Student: The target is a Zn-dependent hydrolase from Halobacteria.

Target sequence: MPVEIVEDVYDITCLDEPEGKRFRAFLFTAGTPTLFDTGLERTTDALVEGIAEVGVKPERVVITHGDGDHIGGFDHVVEAFDVETWVPEGLDVETEHEPDNRYGDGDRIGRFTAIHLPGHEPENHGLIDEDAGIVVLGDALSGADQRGLPAGYFHLPPAVYSQDLNLAEESLERLLAYEFEVGLVYHGSSVTEDARAKVGRYVEFPGK

Starting minibinder: SLVLKRVLKQMEALVDELVDKENQAETKKAVEKWIEDAKTNPEYMKVVEELAANPNDKERTMDVIARVVHAYLQ

Here is the predicted structure of the unmutated complex.
């Protein structure tokens, strides 16, 4: 069931199972409707049904990185909707449909600016609508409630799921070049207030 | 030291208030390890002193707890 997490932005949870198996995409409905990520291949019917419940068809799909719980529904979304498609530069895709466009750090996709945030995956990007103050973080950060902390705080993804934690920590500094109040995450709960300040405190925390 | 004990209590009180019961013990262990490391790590001690100066700032305290949990629970 989609949730309007902030004005004109819907969290479309495709699967919500015990032990934190929660997969989602975000649909931005204002302007050119844009879907960020596509969930797992096996959750594609739930994704398409969730989009239909919102009542706004995406015209663009943007992939934040190539993990299967983000790119897995790509082909189905392309078949179900008339979308232009965007994937990170350098990502080797195994999709049936060839992506229309590739993007890298600093590129504009409509009103969004791409921010290269490597560490979890080398191709991970955030995408920011700076006028709205909303950043889609891919897996650069997760919600701390994955670890039983309260919702509304970030943490870095667990080491077992990240290729380079030091790089992941360092890349967070790139977010501080931008203004945002909302950080959308794919695992755990999104941060909908003071997100930039929370990232700043995370960056300022001394390394171990 | 007195400041380390005070901040440990500040952090653990917030753990008791806001962290899920099944995660409280491991979260406290991480916090305790970090406080012990602050005795010999001047950068950690700066964070401790900032928390001590802001004892009612739950947001900042929880941000530090979340970062400590990440660093100390792998």
């Amino acid at each position: 069931m989609p949730v309007e997490i902030v004005e004109d932005v819907y969290d479309i949870t495709c699967l919500d199972e015990p032990e934190g198996k929660r997969f989602r995409a975000f649909l931005f409905t204002a302007g050119t409707p844009t879907l960020f990520d596509t969930g797992l291949e096996r959750t594609t019917d739930a994704l398409v049904e969730g989009i239909a419940e919102v009542g706004v068809k995406p015209e663009r799909v943007v992939i934040t990185h190539g993990d299967g719980d983000h790119i897995g529904g790509f082909d189905h979304v392309v078949e179900a909707f008339d979308v232009e498609t965007w994937v990170p530069e350098g990502l080797d895709v195994e999709t049936e449909h060839e992506p229309d466009n590739r993007y890298g750090d600093g590129d504009r996709i409509g009103r969004f600016t791409a921010i290269h945030l490597p560490g979890h995956e080398p191709e991970n990007h955030g995408l920011i609508d700076e006028d709205a103050g909303i950043v889609v973080l891919g897996d650069a950060l997760s919600g701390a409630d994955q670890r039983g902390l309260p919702a509304g705080y970030f943490h870095l993804p667990p080491a077992v799921y990240s290729q380079d934690l030091n790089l992941a920590e360092e890349s967070l500094e790139r977010l501080l070049a931008y203004e945002f109040e909302v950080g959308l995450v794919y695992h755990g709960s999104s941060v909908t207030e003071d997100a930039r300040a929370k990232v700043g405190r995370y960056v300022e925390f001394p390394g171990k | 030291s007195l400041v380390l004990k005070r901040v440990l209590k500040q952090m653990e009180a917030l753990v008791d208030e806001l962290v899920d019961k099944e995660n409280q013990a491991e979260t406290k262990k991480a916090v305790e390890k970090w406080i012990e490391d602050a005795k010999t790590n001047p950068e950690y001690m700066k964070v401790v002193e900032e928390l001590a100066a802001n004892p009612n700032d739950k947001e900042r305290t929880m941000d530090v707890i979340a970062r400590v949990v990440h660093a100390y629970l792998q």

All structures and outcomes here are predictions, not measurements.

The first design makes binder substitutions H70D and A71H. H70 hydrogen-bonds to the target's L156 backbone and rests against L156 and L165, while A71 grazes target K208. What happens?

Tutor: It comes out far behind the start in the prediction. The binder cannot be placed reliably, so there are no new contacts to explain the loss.

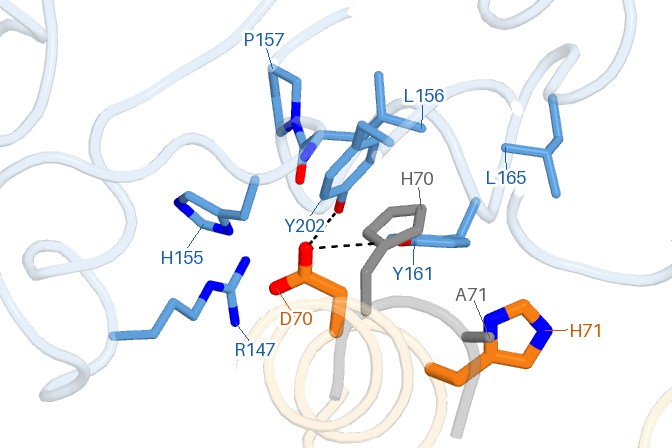
H70D and A71H near target H155, L156 and L165, with old side chains gray, new ones orange and target residues blue. Here and below, any dashes link polar atoms that lie close in one sampled model; the text follows the consensus of the predictions, so the two can differ.

Student: What about W34F with H70Q? Binder W34, in helix 2, lies against target F205, and the same histidine is replaced.

Tutor: Predicted affinity falls sharply. Again no dependable binding geometry emerges, and either substitution could be responsible.

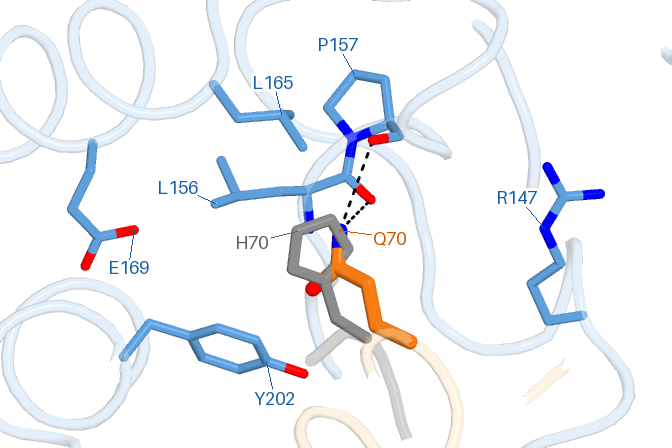
H70Q beside target L156, L165 and E169.

Student: Next come E43W and L73V. E43, in helix 3, touches target P206, and the backbone of L73, in the binder's tail, hydrogen-bonds to target R147.

Tutor: This scores below the start. W43 still meets target P206, but V73 only brushes target R147. The tryptophan finds no new partner, so perhaps nothing offsets the lost hydrogen bond.

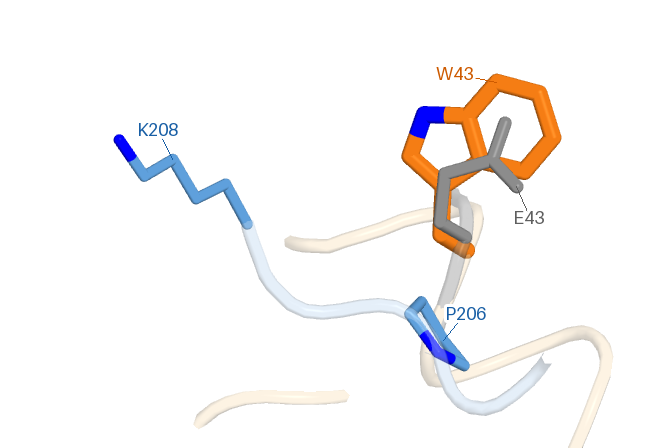
E43W beside target P206 and K208.

Student: And L18I with D63I? L18, in helix 1, contacts target P150. D63, in helix 4, sits against target Y153 and forms a salt bridge with target R201.

Tutor: Predicted affinity is lower, and the binder's placement is uncertain. Isoleucine cannot pair with arginine's charge, which may matter, but L18I could also contribute.

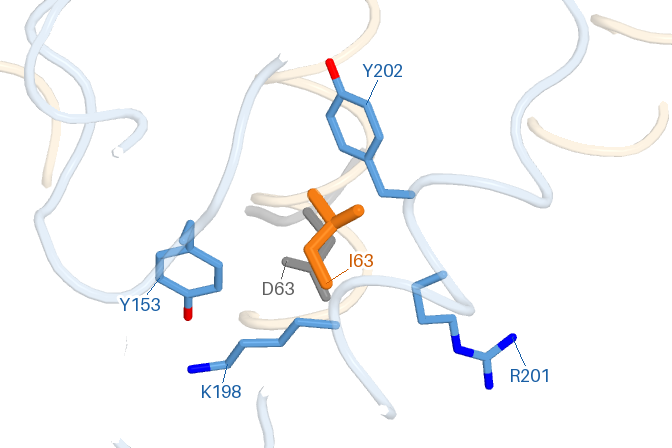
D63I among target Y153, K198 and R201.

Student: Suppose that aspartate changes through D63E, alongside A66V. Binder A66 hardly reaches target A144, L149 and F154.

Tutor: The modelled interface improves, making this the incumbent. E63 keeps the salt bridge, and V66 nestles against target A144, L149, Y153 and H155, although binder E59 loses a hydrogen bond to target Y153. Valine plausibly fills space that alanine leaves empty, but glutamate's longer reach may help too.

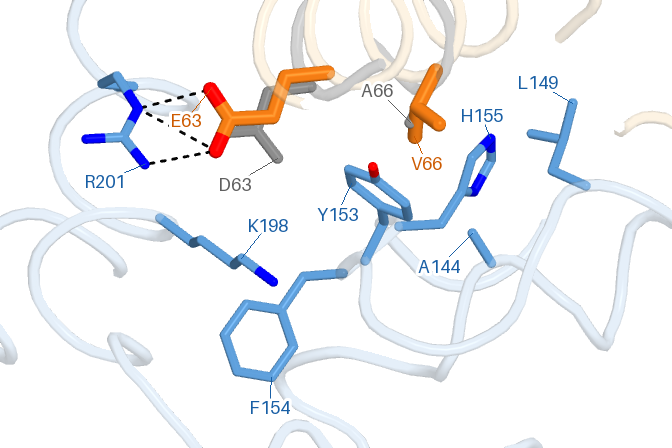
A66V and D63E with target A144, L149, Y153, H155 and R201.

Student: From there, what do V66A and R67A do? V66 has those contacts, while R67 pairs with target E169, hydrogen-bonds to the target's Y202 backbone and lies along its Y202 and F205.

Tutor: The design scores far below the incumbent. A66 scarcely reaches the target, and A67 still touches both rings but loses the polar bonds. Shrinking two neighbours probably leaves this face of helix 4 poorly filled.

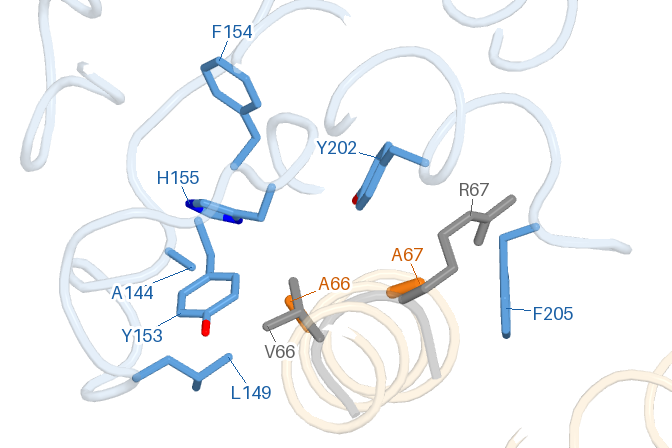
V66A and R67A facing target L149, Y153, Y202 and F205.

Student: How about N23E and H70L? N23, in helix 2, skims target R147 and G148. In the incumbent, H70 contacts target H155, L156, L165 and Y202 and hydrogen-bonds to target E169.

Tutor: The modelled interface deteriorates. E23 stays peripheral, while L70 retains only target L156 and Y202, with no hydrogen bond. Position 70 may prefer a polar group, though the added charge at 23 is not ruled out.

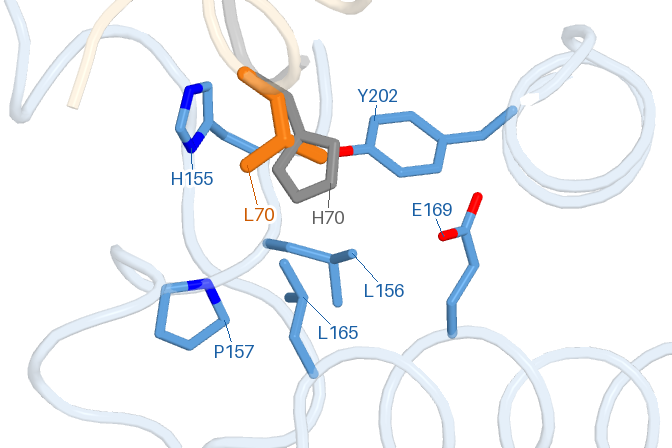
H70L near target H155, L156, E169 and Y202.

Student: Another design combines R67F and H70D, replacing both binder residues that bond to target E169.

Tutor: Predicted affinity rises, and both are carried forward. F67 lies against target R201, Y202 and F205. D70 touches target H155 and hydrogen-bonds to the target's Y202 and L156 backbone. Aromatic packing, those bonds or both could explain the gain. H70D also appears in the first design, so its partner substitution or its surroundings seem to matter.

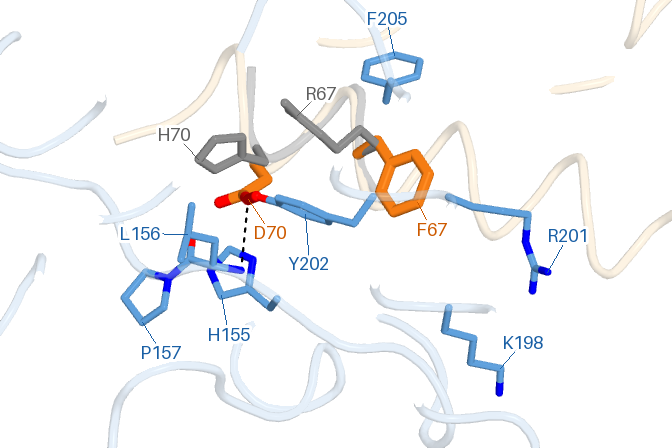
H70D and R67F with target H155, L156, R201, Y202 and F205.

Student: What of T27L with F67M? T27, in helix 2, just grazes target L149, and F67 has the contacts you describe.

Tutor: That comes out behind in the prediction. L27 reaches target L149, but binder V19 loses it, and binder D20 loses its backbone hydrogen bond to target G148. M67 gives up target R201. A disturbed binder loop or the missing ring may be the cost.

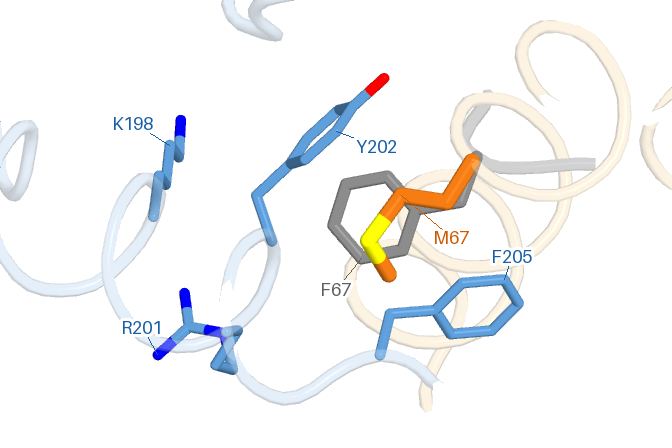
F67M beside target R201, Y202 and F205.

Student: In the tail, L73 and Q74 have only glancing contact with target R147 and P158. What follows from L73Q and Q74M?

Tutor: Predicted affinity is about the same, so the incumbent stays. Q73 meets target P158 and hydrogen-bonds to the target's A159 backbone, M74 remains marginal, and binder V69 loses target R147. These changes may simply cancel.

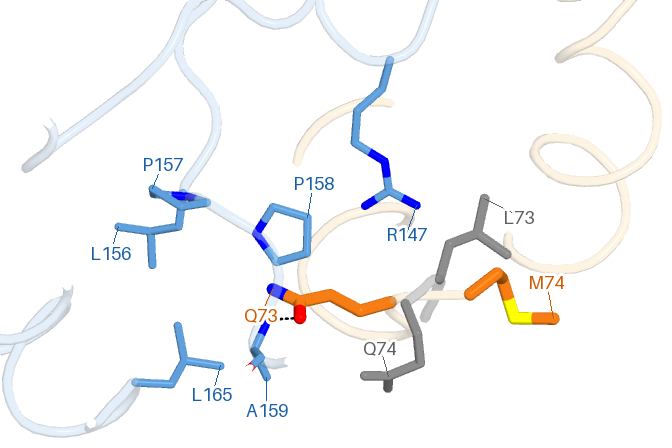
L73Q and Q74M near target R147, P158 and A159.

Student: And V47M with V68W? V47, in helix 3, rests on target F205 and P206, while V68, in helix 4, only brushes F205.

Tutor: The modelled interface deteriorates greatly. M47 keeps its partners and W68 reaches target P206 and K208, but binder W34 comes off target F205 and binder F67 off target R201. The added bulk probably crowds out existing packing.

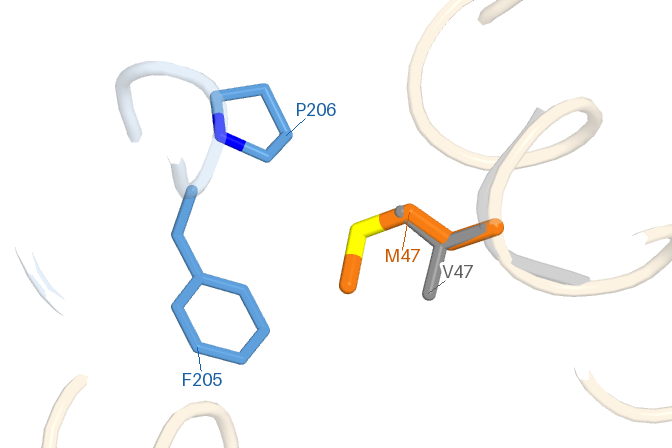
V47M against target F205 and P206.

Student: Next are L18E and E63D. L18 sits on target P150, and E63 touches target Y153 while pairing with target R201.

Tutor: Predicted affinity falls. E18 hardly meets target P150, and D63 keeps the salt bridge but loses target Y153. A charge likely suits the proline's nonpolar ring poorly, and the shorter acid may fit less well here.

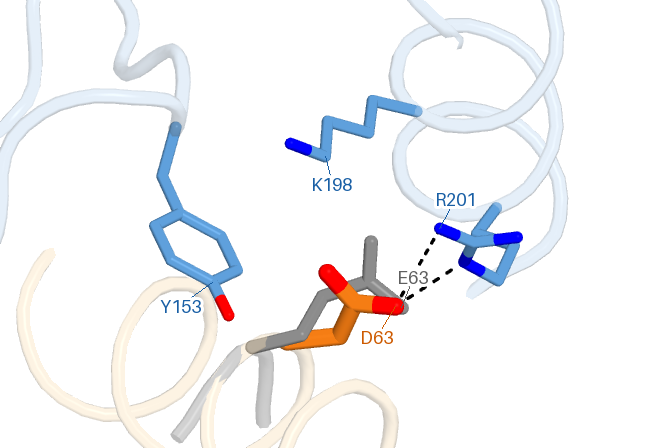
E63D with target Y153, K198 and R201.

Student: What about N23Q and F67R? N23 now hydrogen-bonds to the target's R147 backbone and touches its G148, while F67 spans target R201, Y202 and F205.

Tutor: It scores level with the incumbent, which is retained. Q23 loses the hydrogen bond, while R67 regains the bonds to the target's E169 and Y202 backbone and still contacts both rings. Those polar bonds may compensate for what is lost.

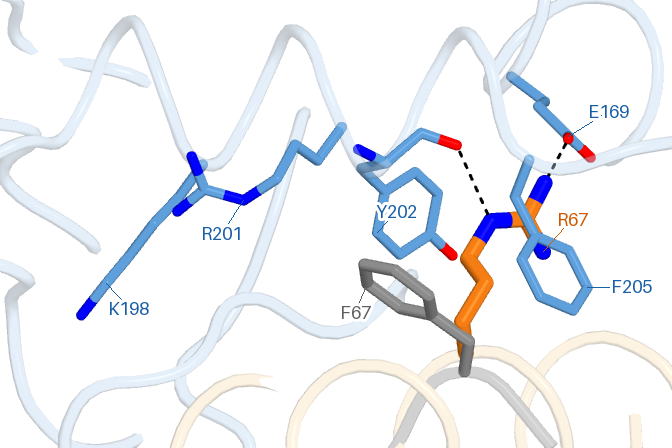
F67R among target E169, Y202 and F205.

Student: And if the same two residues change through N23A and F67R?

Tutor: Again predicted affinity holds steady, and neither is kept. A23 touches target G148, and R67 makes the same bonds. Together, these designs suggest that position 23 is tolerant and that arginine can stand in for phenylalanine at 67.

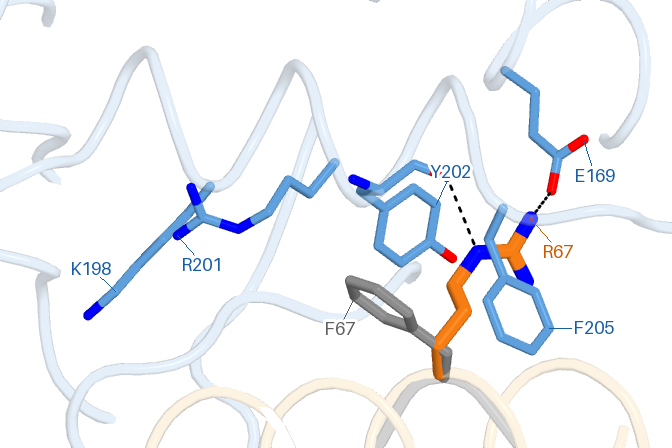
F67R near target E169, R201, Y202 and F205.

Student: How do D70Q and Q74R fare? D70 hydrogen-bonds to the target's Y202 and L156 backbone, while Q74 only skims target R147 and P158.

Tutor: This comes out ahead in the prediction and becomes the incumbent. Q70 keeps the backbone bond and touches target H155 and Y202. R74 lies against target L165, hydrogen-bonds to target N166 and forms a salt bridge with target E169. Binder Y44 also gains a bond to the target's G207 backbone. Anchoring the tail is a plausible reason, though neither substitution is seen alone.

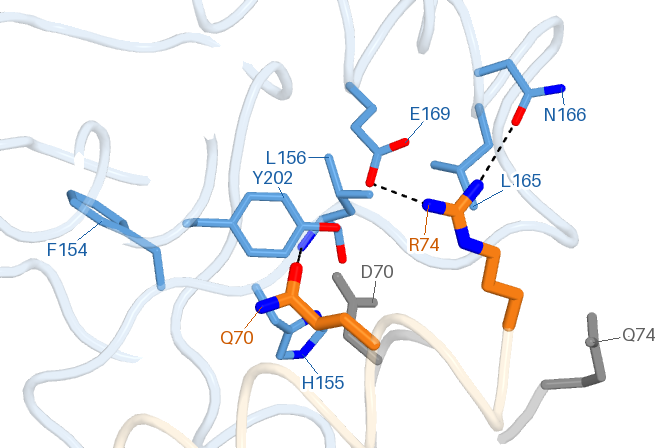
D70Q and Q74R with target L156, L165, N166, E169 and Y202.

Student: What about F67Y and R74H? F67 still covers target R201, Y202 and F205, and R74 engages target L165, N166 and E169.

Tutor: Predicted affinity is lower. Y67 keeps its packing and adds hydrogen bonds to the target's K198 and Y202 backbones, but H74 loses all of arginine's partners. Releasing the tail may outweigh the new bonds.

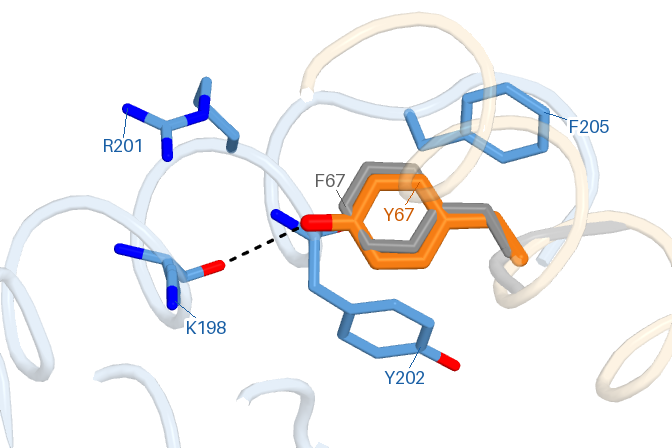
F67Y beside target K198, R201, Y202 and F205.

Student: Which design is best overall?

Tutor: The one carrying D63E, A66V, R67F, H70Q and Q74R, whose predicted affinity is far higher than the start's, with a confidently modelled interface.

Its sequence: SLVLKRVLKQMEALVDELVDKENQAETKKAVEKWIEDAKTNPEYMKVVEELAANPNDKERTMEVIVFVVQAYLR

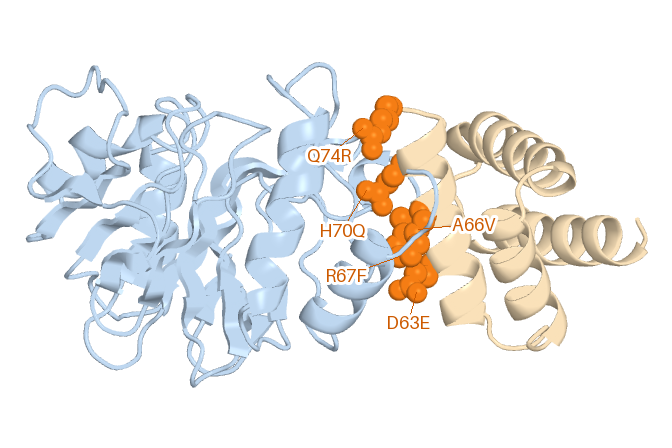
The final complex, with the target pale blue, the binder pale orange and side chains that differ from the start as orange spheres.

Student: So what does this target want from a binder?

Tutor: The substitutions come in pairs, so individual preferences are inferences. The predictions favor an interface carried by helix 4 and the tail. That means glutamate at 63 for target R201 and Y153, and a compact hydrophobic residue such as valine at 66 for target L149 and Y153. Position 67 takes phenylalanine or arginine along target Y202 and F205. At 70, glutamine or aspartate can bond to the target's L156 backbone, given suitable surroundings, and arginine at 74 reaches target N166 and E169.

Around that core, the predictions favor keeping binder L18 on target P150, the binder's V19 and D20 loop against target L149 and G148, and binder W34 and V47 on target F205. They disfavor alanines at both 66 and 67, extra bulk at 47 and 68 together and, more tentatively, a negative charge at 18 or purely nonpolar side chains at 63 and 70.